# Mutations in a minibinder against a START domain-containing protein

The target was a START domain-containing protein from Bacteroidota.

Target sequence: MKRIKTIGIVVMLLASLNVFSQERNWKTETAKDGKTVVKYELVKEDEGTHFYYVAQTTANISLEALDAYFSNTANHKNFLERTPVTQEIEKVSENAWLAYYYFDAPWPMANSDIVIKINRTKQEDKLVFTAIAAANDYKKEDVKRMTDYKVVYEFEKVDNTSTKITYNADYVPVGSVPNFLAKTWFPEGPAKIVNNIGSRK

Starting binder sequence: QDFFRFKNKDDLLDYLIILIALARQAMAEGDDERAIEIMEEILDQINSILDSSNAREFDEDELDEFRELREEIREKLRRLRRRRRRR

Co-folded model of the target and the binder:
Amino acid sequence: MKRIKTIGIVVMLLASLNVFSQERNWKTETAKDGKTVVKYELVKEDEGTHFYYVAQTTANISLEALDAYFSNTANHKNFLERTPVTQEIEKVSENAWLAYYYFDAPWPMANSDIVIKINRTKQEDKLVFTAIAAANDYKKEDVKRMTDYKVVYEFEKVDNTSTKITYNADYVPVGSVPNFLAKTWFPEGPAKIVNNIGSRK
Amino acid sequence: QDFFRFKNKDDLLDYLIILIALARQAMAEGDDERAIEIMEEILDQINSILDSSNAREFDEDELDEFRELREEIREKLRRLRRRRRRR
């Protein structure tokens, strides 16, 4: 009984995050490819600059191909920028695992790492991976561990050969990131992520 | 590049973006002397913002960003200057 109610609460919280993202004061730009749309807002907070962004594109790839591609954590470094290490730590359950990322930030930003819990949810025509920072002592490097990180990957079937890819990010980078530098990454930075997923870079 | 006379805040920020990109390139090429030179120019620009009436053109959050950037650059310069002396 209580587990069923708890699962229902978690689903409602995930839905409310989507509504919250819609209510942001977004700046919307289309990337150079003319098709990839990026929305973003950078918010100064006590702990640093909070990055909120959504990138969306449509790619000629099936849900099945994306499922296989994304489920191999070693592939993540191929679409994430400046992330030379992406590796699976351990399975938590059939549809959940822990992963480790190392971020090689462009100077003068700080290098960092993270442990994330990835949850896979498959629906009829939709595949969702949620990556959330998880407390863990795995492989501490001589860099600061990121603790505020949530990314939702949504893959929605458009037809038998094409998929809409949505990358929804919510995190605070390690260190101070001046806004004038952070802004130079948009819209092409997030656009590259979704297009690299779509081409299984 | 010599001193730039900036017409507005955006031109100064564009110059800083260019200098940071050049410093990244010099470091990637292993050109410590050029990287040091560019970082010293970046510090001169940040100090001219923080230590002058130009500070009035920026809000307190922006000034804090410059102070933090200044400290990051100072730390990197210390490391590069040590490496240069050991060579």

All structures and effects described here were computed predictions, unverified by measurement.

## D61Q and E65L

D61Q and E65L in the binder were predicted to weaken binding greatly relative to the starting design, which served as the reference until a mutant improved on it. Both positions lay in helix 4. Asp61 only grazed target Lys44, whereas Glu65 formed a salt bridge with that lysine, rested against target Pro178 and hydrogen-bonded to the backbone of target Asn179. A leucine side chain can make neither polar interaction, which may be why the mutant could not be placed reliably on the target, although D61Q also removed a negative charge.

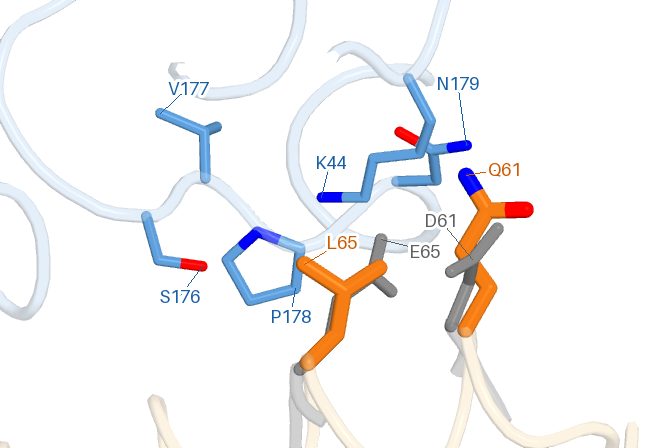
E65L and D61Q are overlaid on the reference pose near target Lys44, Pro178 and Asn179, with old side chains in gray, new ones in orange and target residues in blue. Only one of the repeated predictions is pictured each time, with dashes for its possible hydrogen bonds; the text goes by what most predictions agree on, which may be fewer bonds.

## L13S

The expectation from the model was that L13S would weaken binding severely. Leu13, in helix 1, had packed against target Phe180, and with serine there no dependable complex emerged. Serine is small and polar, so it probably left part of the aromatic ring without hydrophobic cover.

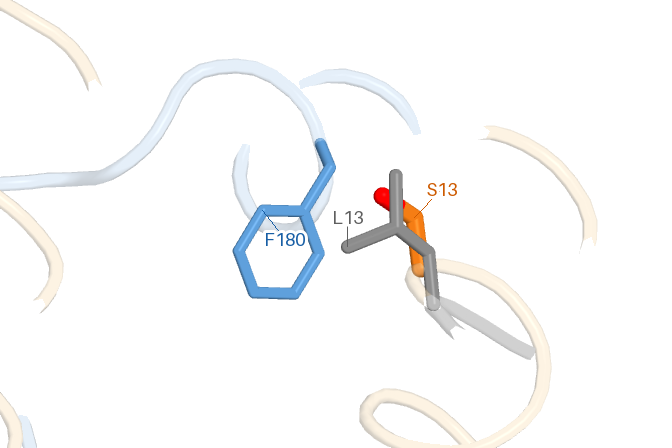
L13S is shown beside target Phe180.

## E65Y

In comparison to the reference, the binder carrying E65Y showed a large loss of predicted affinity. Its position on the target became uncertain. Tyrosine can form hydrogen bonds, but its bulky, neutral ring was presumably a poor substitute for a carboxylate that engaged both Lys44 and the Asn179 backbone of the target.

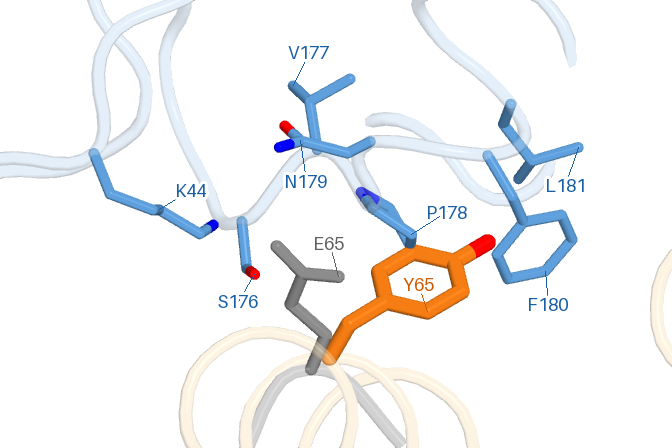
E65Y is superimposed on the reference pose near target Lys44, Pro178, Asn179 and Phe180.

## E65M

E65M in the binder was computed to weaken binding sharply. Again, no reliable binding geometry was found. Methionine is flexible and close to glutamate in size, so this result suggested that the missing carboxylate, more than excess bulk, was the difficulty at position 65.

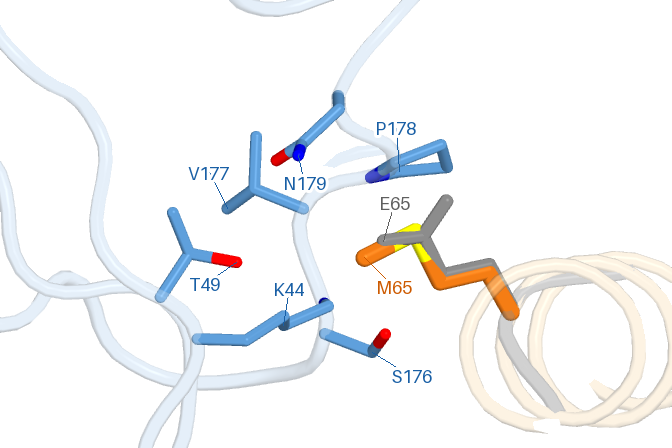
E65M is laid onto the reference pose among target Lys44, Thr49, Pro178 and Asn179.

## I17V and R24Y

The model's estimate was that I17V with R24Y would make binding much weaker. In helix 1 of the reference, Ile17 touched target Phe180 and Thr184, while Arg24 lay against target Pro106 and Trp107 and hydrogen-bonded to the latter's backbone. The mutant had no trustworthy placement. A rigid tyrosine may have been unable to reproduce that bond, but its effect was not separated from that of the valine.

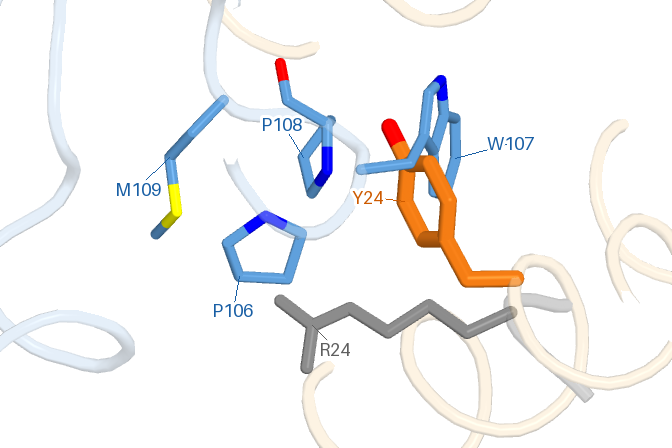
R24Y is overlaid on the reference pose beside target Pro106, Trp107, Pro108 and Met109.

## I17M and M39Y

Against the reference, the binder carrying I17M and M39Y showed a steep fall in modelled affinity. Met39, in helix 2, had packed against target Trp107, and tyrosine put a larger ring with a polar tip in its place. I17M lengthened the side chain facing target Phe180 and Thr184. Either could have crowded the interface, but without a credible complex the cause remained open.

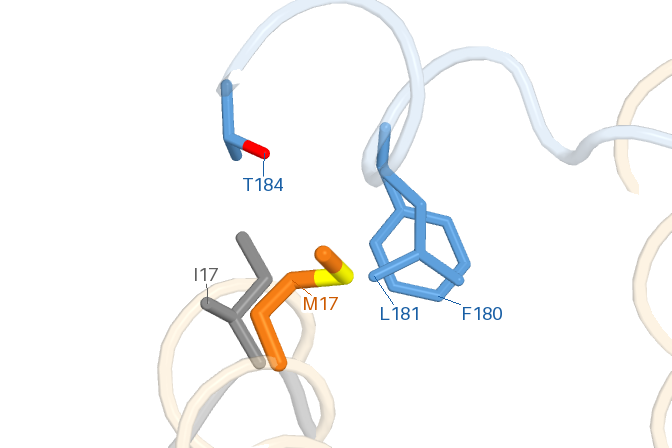
I17M is superimposed on the reference pose near target Phe180, Leu181 and Thr184.

## I17V and M39F

I17V and M39F in the binder were predicted to weaken binding. The loss was less severe than for the preceding pair, though the bound arrangement was again uncertain. Both mutants placed a ring at binder position 39, hinting that the space beside target Trp107 suited an aliphatic chain better. Both also altered position 17, which limited that inference.

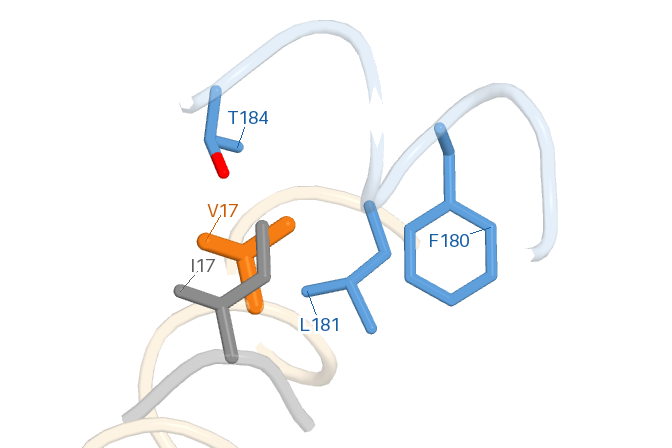
I17V is shown with target Phe180, Leu181 and Thr184.

## E68K and E72Y

The computed expectation was that E68K with E72Y would weaken binding greatly. In helix 4, Glu68 had touched and hydrogen-bonded to target Ser176, and Glu72 had rested on target Pro108. The mutant's contacts could not be assigned with confidence. Lysine's charged amine cannot accept a hydrogen bond as glutamate does, and the tyrosine may have fitted poorly against the target's loops.

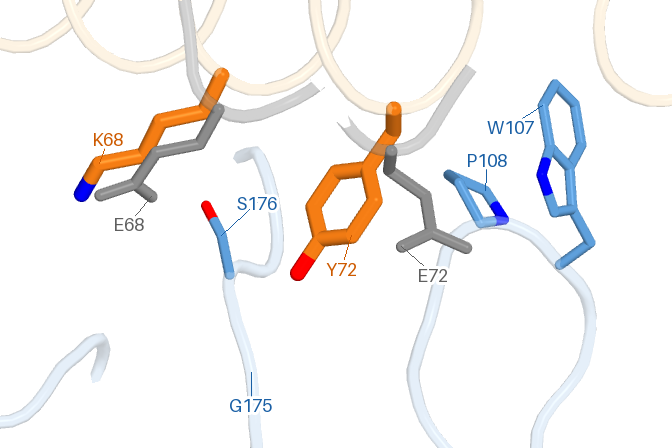
E72Y and E68K are shown near target Trp107, Pro108, Gly175 and Ser176.

## L69M and E72Y

Compared with the reference, the binder carrying L69M and E72Y showed a large drop in predicted affinity. Leu69, in helix 4, had bridged target Pro108 and Phe180, and the mutant found no convincing pose. Methionine may have filled that space less well than branched leucine, or the fault may have lain with E72Y, shared with the preceding mutant. The starting design remained the reference.

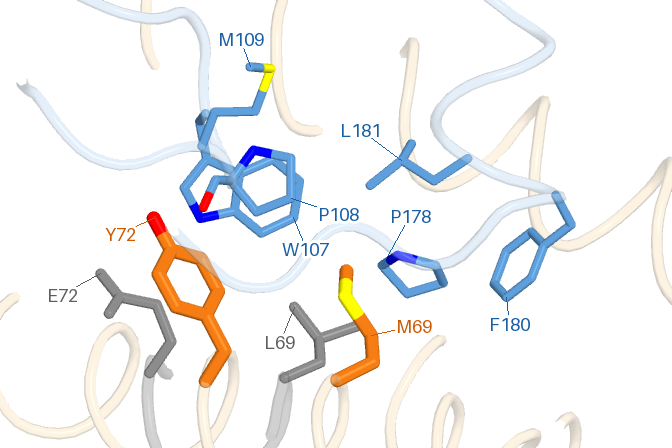
E72Y and L69M are shown with target Trp107, Pro108, Pro178 and Phe180.

## I17V and E72K

I17V and E72K in the binder were predicted to strengthen binding. Val17, though smaller than isoleucine, preserved the contacts with target Phe180 and Thr184. Lys72 still lay against target Pro108 and added a hydrogen bond to the backbone of target Ser176. Lysine can pack through its aliphatic stem while donating to a backbone carbonyl, which a carboxylate cannot do. This was a plausible source of the gain, although neither mutation was tested alone. Both were carried forward in the new reference.

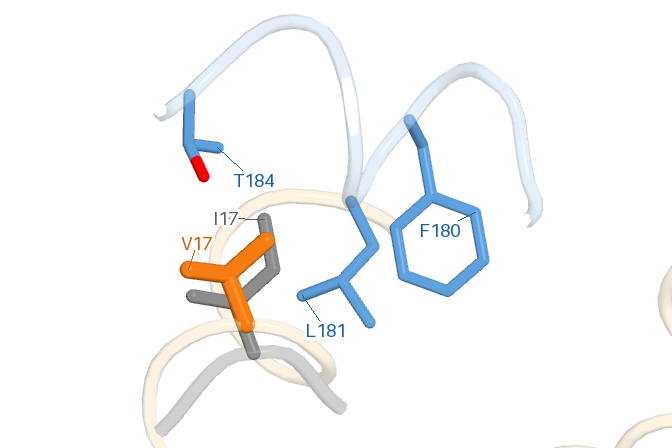
I17V is shown facing target Phe180, Leu181 and Thr184.

## E65D

The model's forecast was that E65D would strengthen binding. In the updated reference, Glu65 still contacted Pro178 and the Asn179 backbone of the target but no longer formed the salt bridge to its Lys44. Asp65 retained those contacts and restored the bridge. The shorter side chain apparently positioned the charge better, whereas leucine, tyrosine and methionine had removed it altogether. This mutant became the reference.

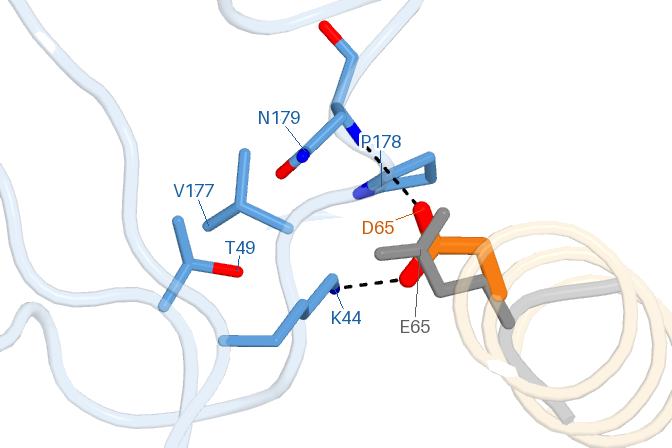
E65D is shown among target Lys44, Thr49, Pro178 and Asn179.

## D65M and K76M

Relative to the reference, the binder carrying D65M and K76M showed a major loss of computed affinity. No reliable complex was obtained. D65M removed the carboxylate facing target Lys44 and Asn179, while K76M neutralized a helix 4 residue that had leaned on target Trp107. The earlier E65M result made position 65 the likelier cause, leaving the effect of K76M unknown. Neither was retained.

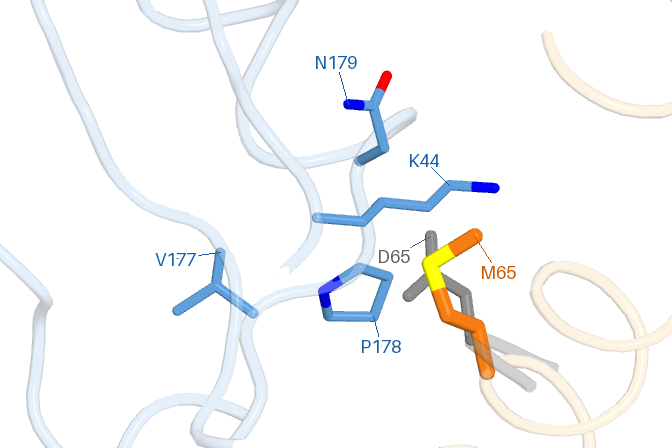
D65M is shown near target Lys44, Val177, Pro178 and Asn179.

## L16M and E68P

L16M and E68P in the binder were predicted to leave binding about as it was. Met16, in helix 1, packed against target Phe180 as leucine had. Pro68 stayed in contact with target Ser176 but lost the hydrogen bond to it. That bond therefore seemed dispensable, unless L16M compensated, and its loss alone was unlikely to explain the earlier result for E68K with E72Y. The reference was unchanged.

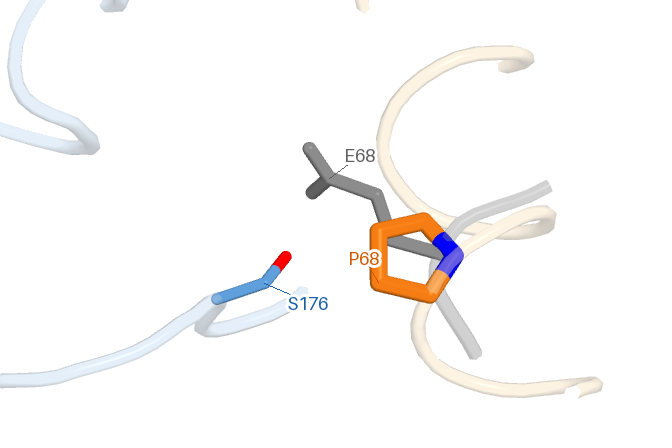
E68P is shown beside target Ser176.

## I73T and R85A

The modelled expectation was that I73T with R85A would strengthen binding. Both lay in helix 4. Ile73 had packed against target Trp107, which Thr73 only brushed, but binder Ile42 and Leu69 gained contact with that tryptophan. The smaller residue may have allowed the ring to settle against these neighbours. Position 85 made no lasting target contact before or after, although an indirect contribution from helix-favoring alanine could not be excluded. Both mutations entered the reference.

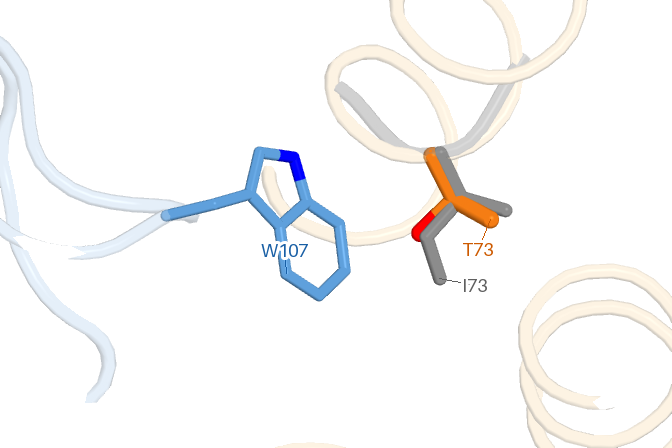
I73T is shown next to target Trp107.

## R24Q and M27L

In comparison to the reference, the binder carrying R24Q and M27L showed essentially no change in predicted affinity. In helix 1, Gln24 kept arginine's contact with target Pro106 and its hydrogen bond to the Trp107 backbone, while Leu27 took over methionine's packing against that tryptophan. Nearby, binder Ala23 gained contact with target Trp107 as binder Ile20 lost it, and binder Val17 reached target Leu181. A flexible hydrogen-bond donor thus appeared sufficient at position 24, even without a charge. The pair was not carried forward.

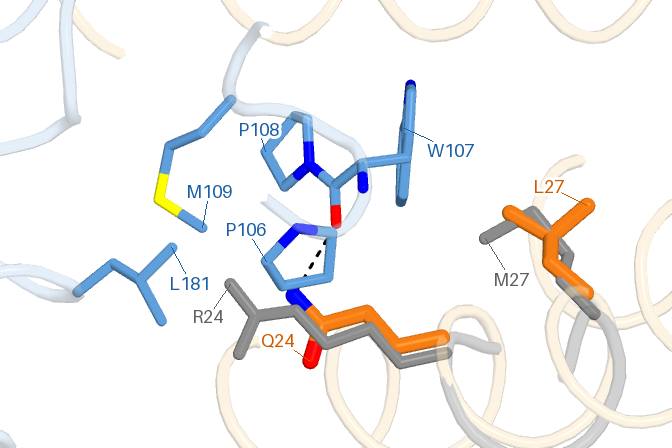
R24Q and M27L are shown with target Pro106, Trp107, Pro108 and Leu181.

## E33P and M39L

The model's estimate was that E33P with M39L would leave binding roughly unchanged. Both lay in helix 2, where position 33 had no persistent target contact in either form. Leu39 preserved the packing against target Trp107, although binder Leu69 lost contact with target Phe180. Tolerance of leucine was consistent with a preference for aliphatic side chains at position 39. The reference was kept.

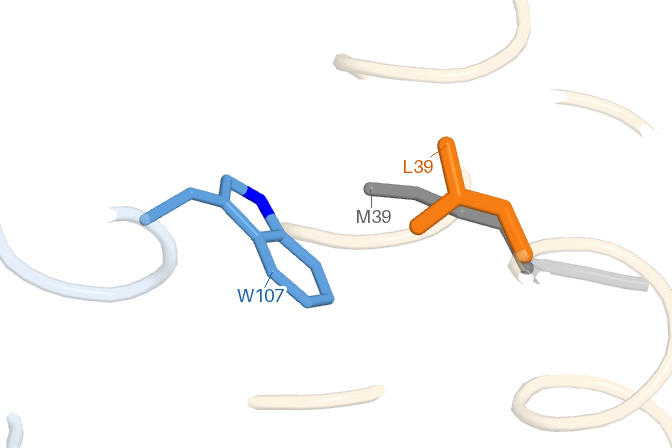
M39L is shown against target Trp107.

## The final design

The best design overall carried I17V, E65D, E72K, I73T and R85A. It was predicted to bind far better than the starting design, with a confidently modelled interface.

Final binder sequence: QDFFRFKNKDDLLDYLVILIALARQAMAEGDDERAIEIMEEILDQINSILDSSNAREFDEDELDDFRELREKTREKLRRLRRRRARR

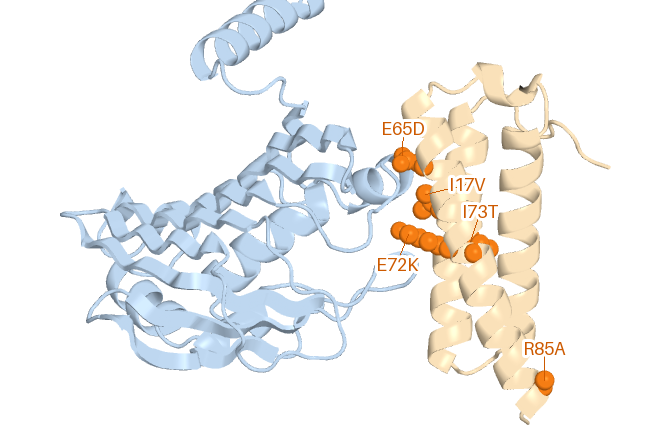
The whole final complex is shown with the target in pale blue, the binder in pale orange and the side chains that differ from the start as orange spheres.

## What the target asked of a binder

The predictions favored hydrophobic cover for the target's Phe180, in a helix, and Trp107, in a loop. In the final design, binder Leu13, Leu16, Val17 and Phe66 surrounded the phenylalanine, while binder Met27, Met39, Ile42 and Lys76 lined the tryptophan. Binder Ile20 and Leu69 touched both. Conservative aliphatic exchanges were tolerated at positions 16, 27 and 39, and a smaller residue at 73 accompanied a gain.

Among polar contacts, the predictions most clearly favored a carboxylate at binder position 65, preferably aspartate, to meet Lys44 and the Asn179 backbone of the target. Binder Glu68 also paired with that lysine in the final design. Flexible hydrogen-bond donors appeared to suit the target's loop backbones: arginine or glutamine at binder position 24 for Trp107, and lysine at 72 for Pro108 and Ser176.

The clearest things to avoid were an uncharged, hydrophobic replacement at binder position 65 and a small polar residue such as serine at 13. Aromatic rings at 24, 39 and 72, methionine at 17 or 69, and lysine at 68 also accompanied predicted losses, but those warnings came only from paired mutations and were less certain.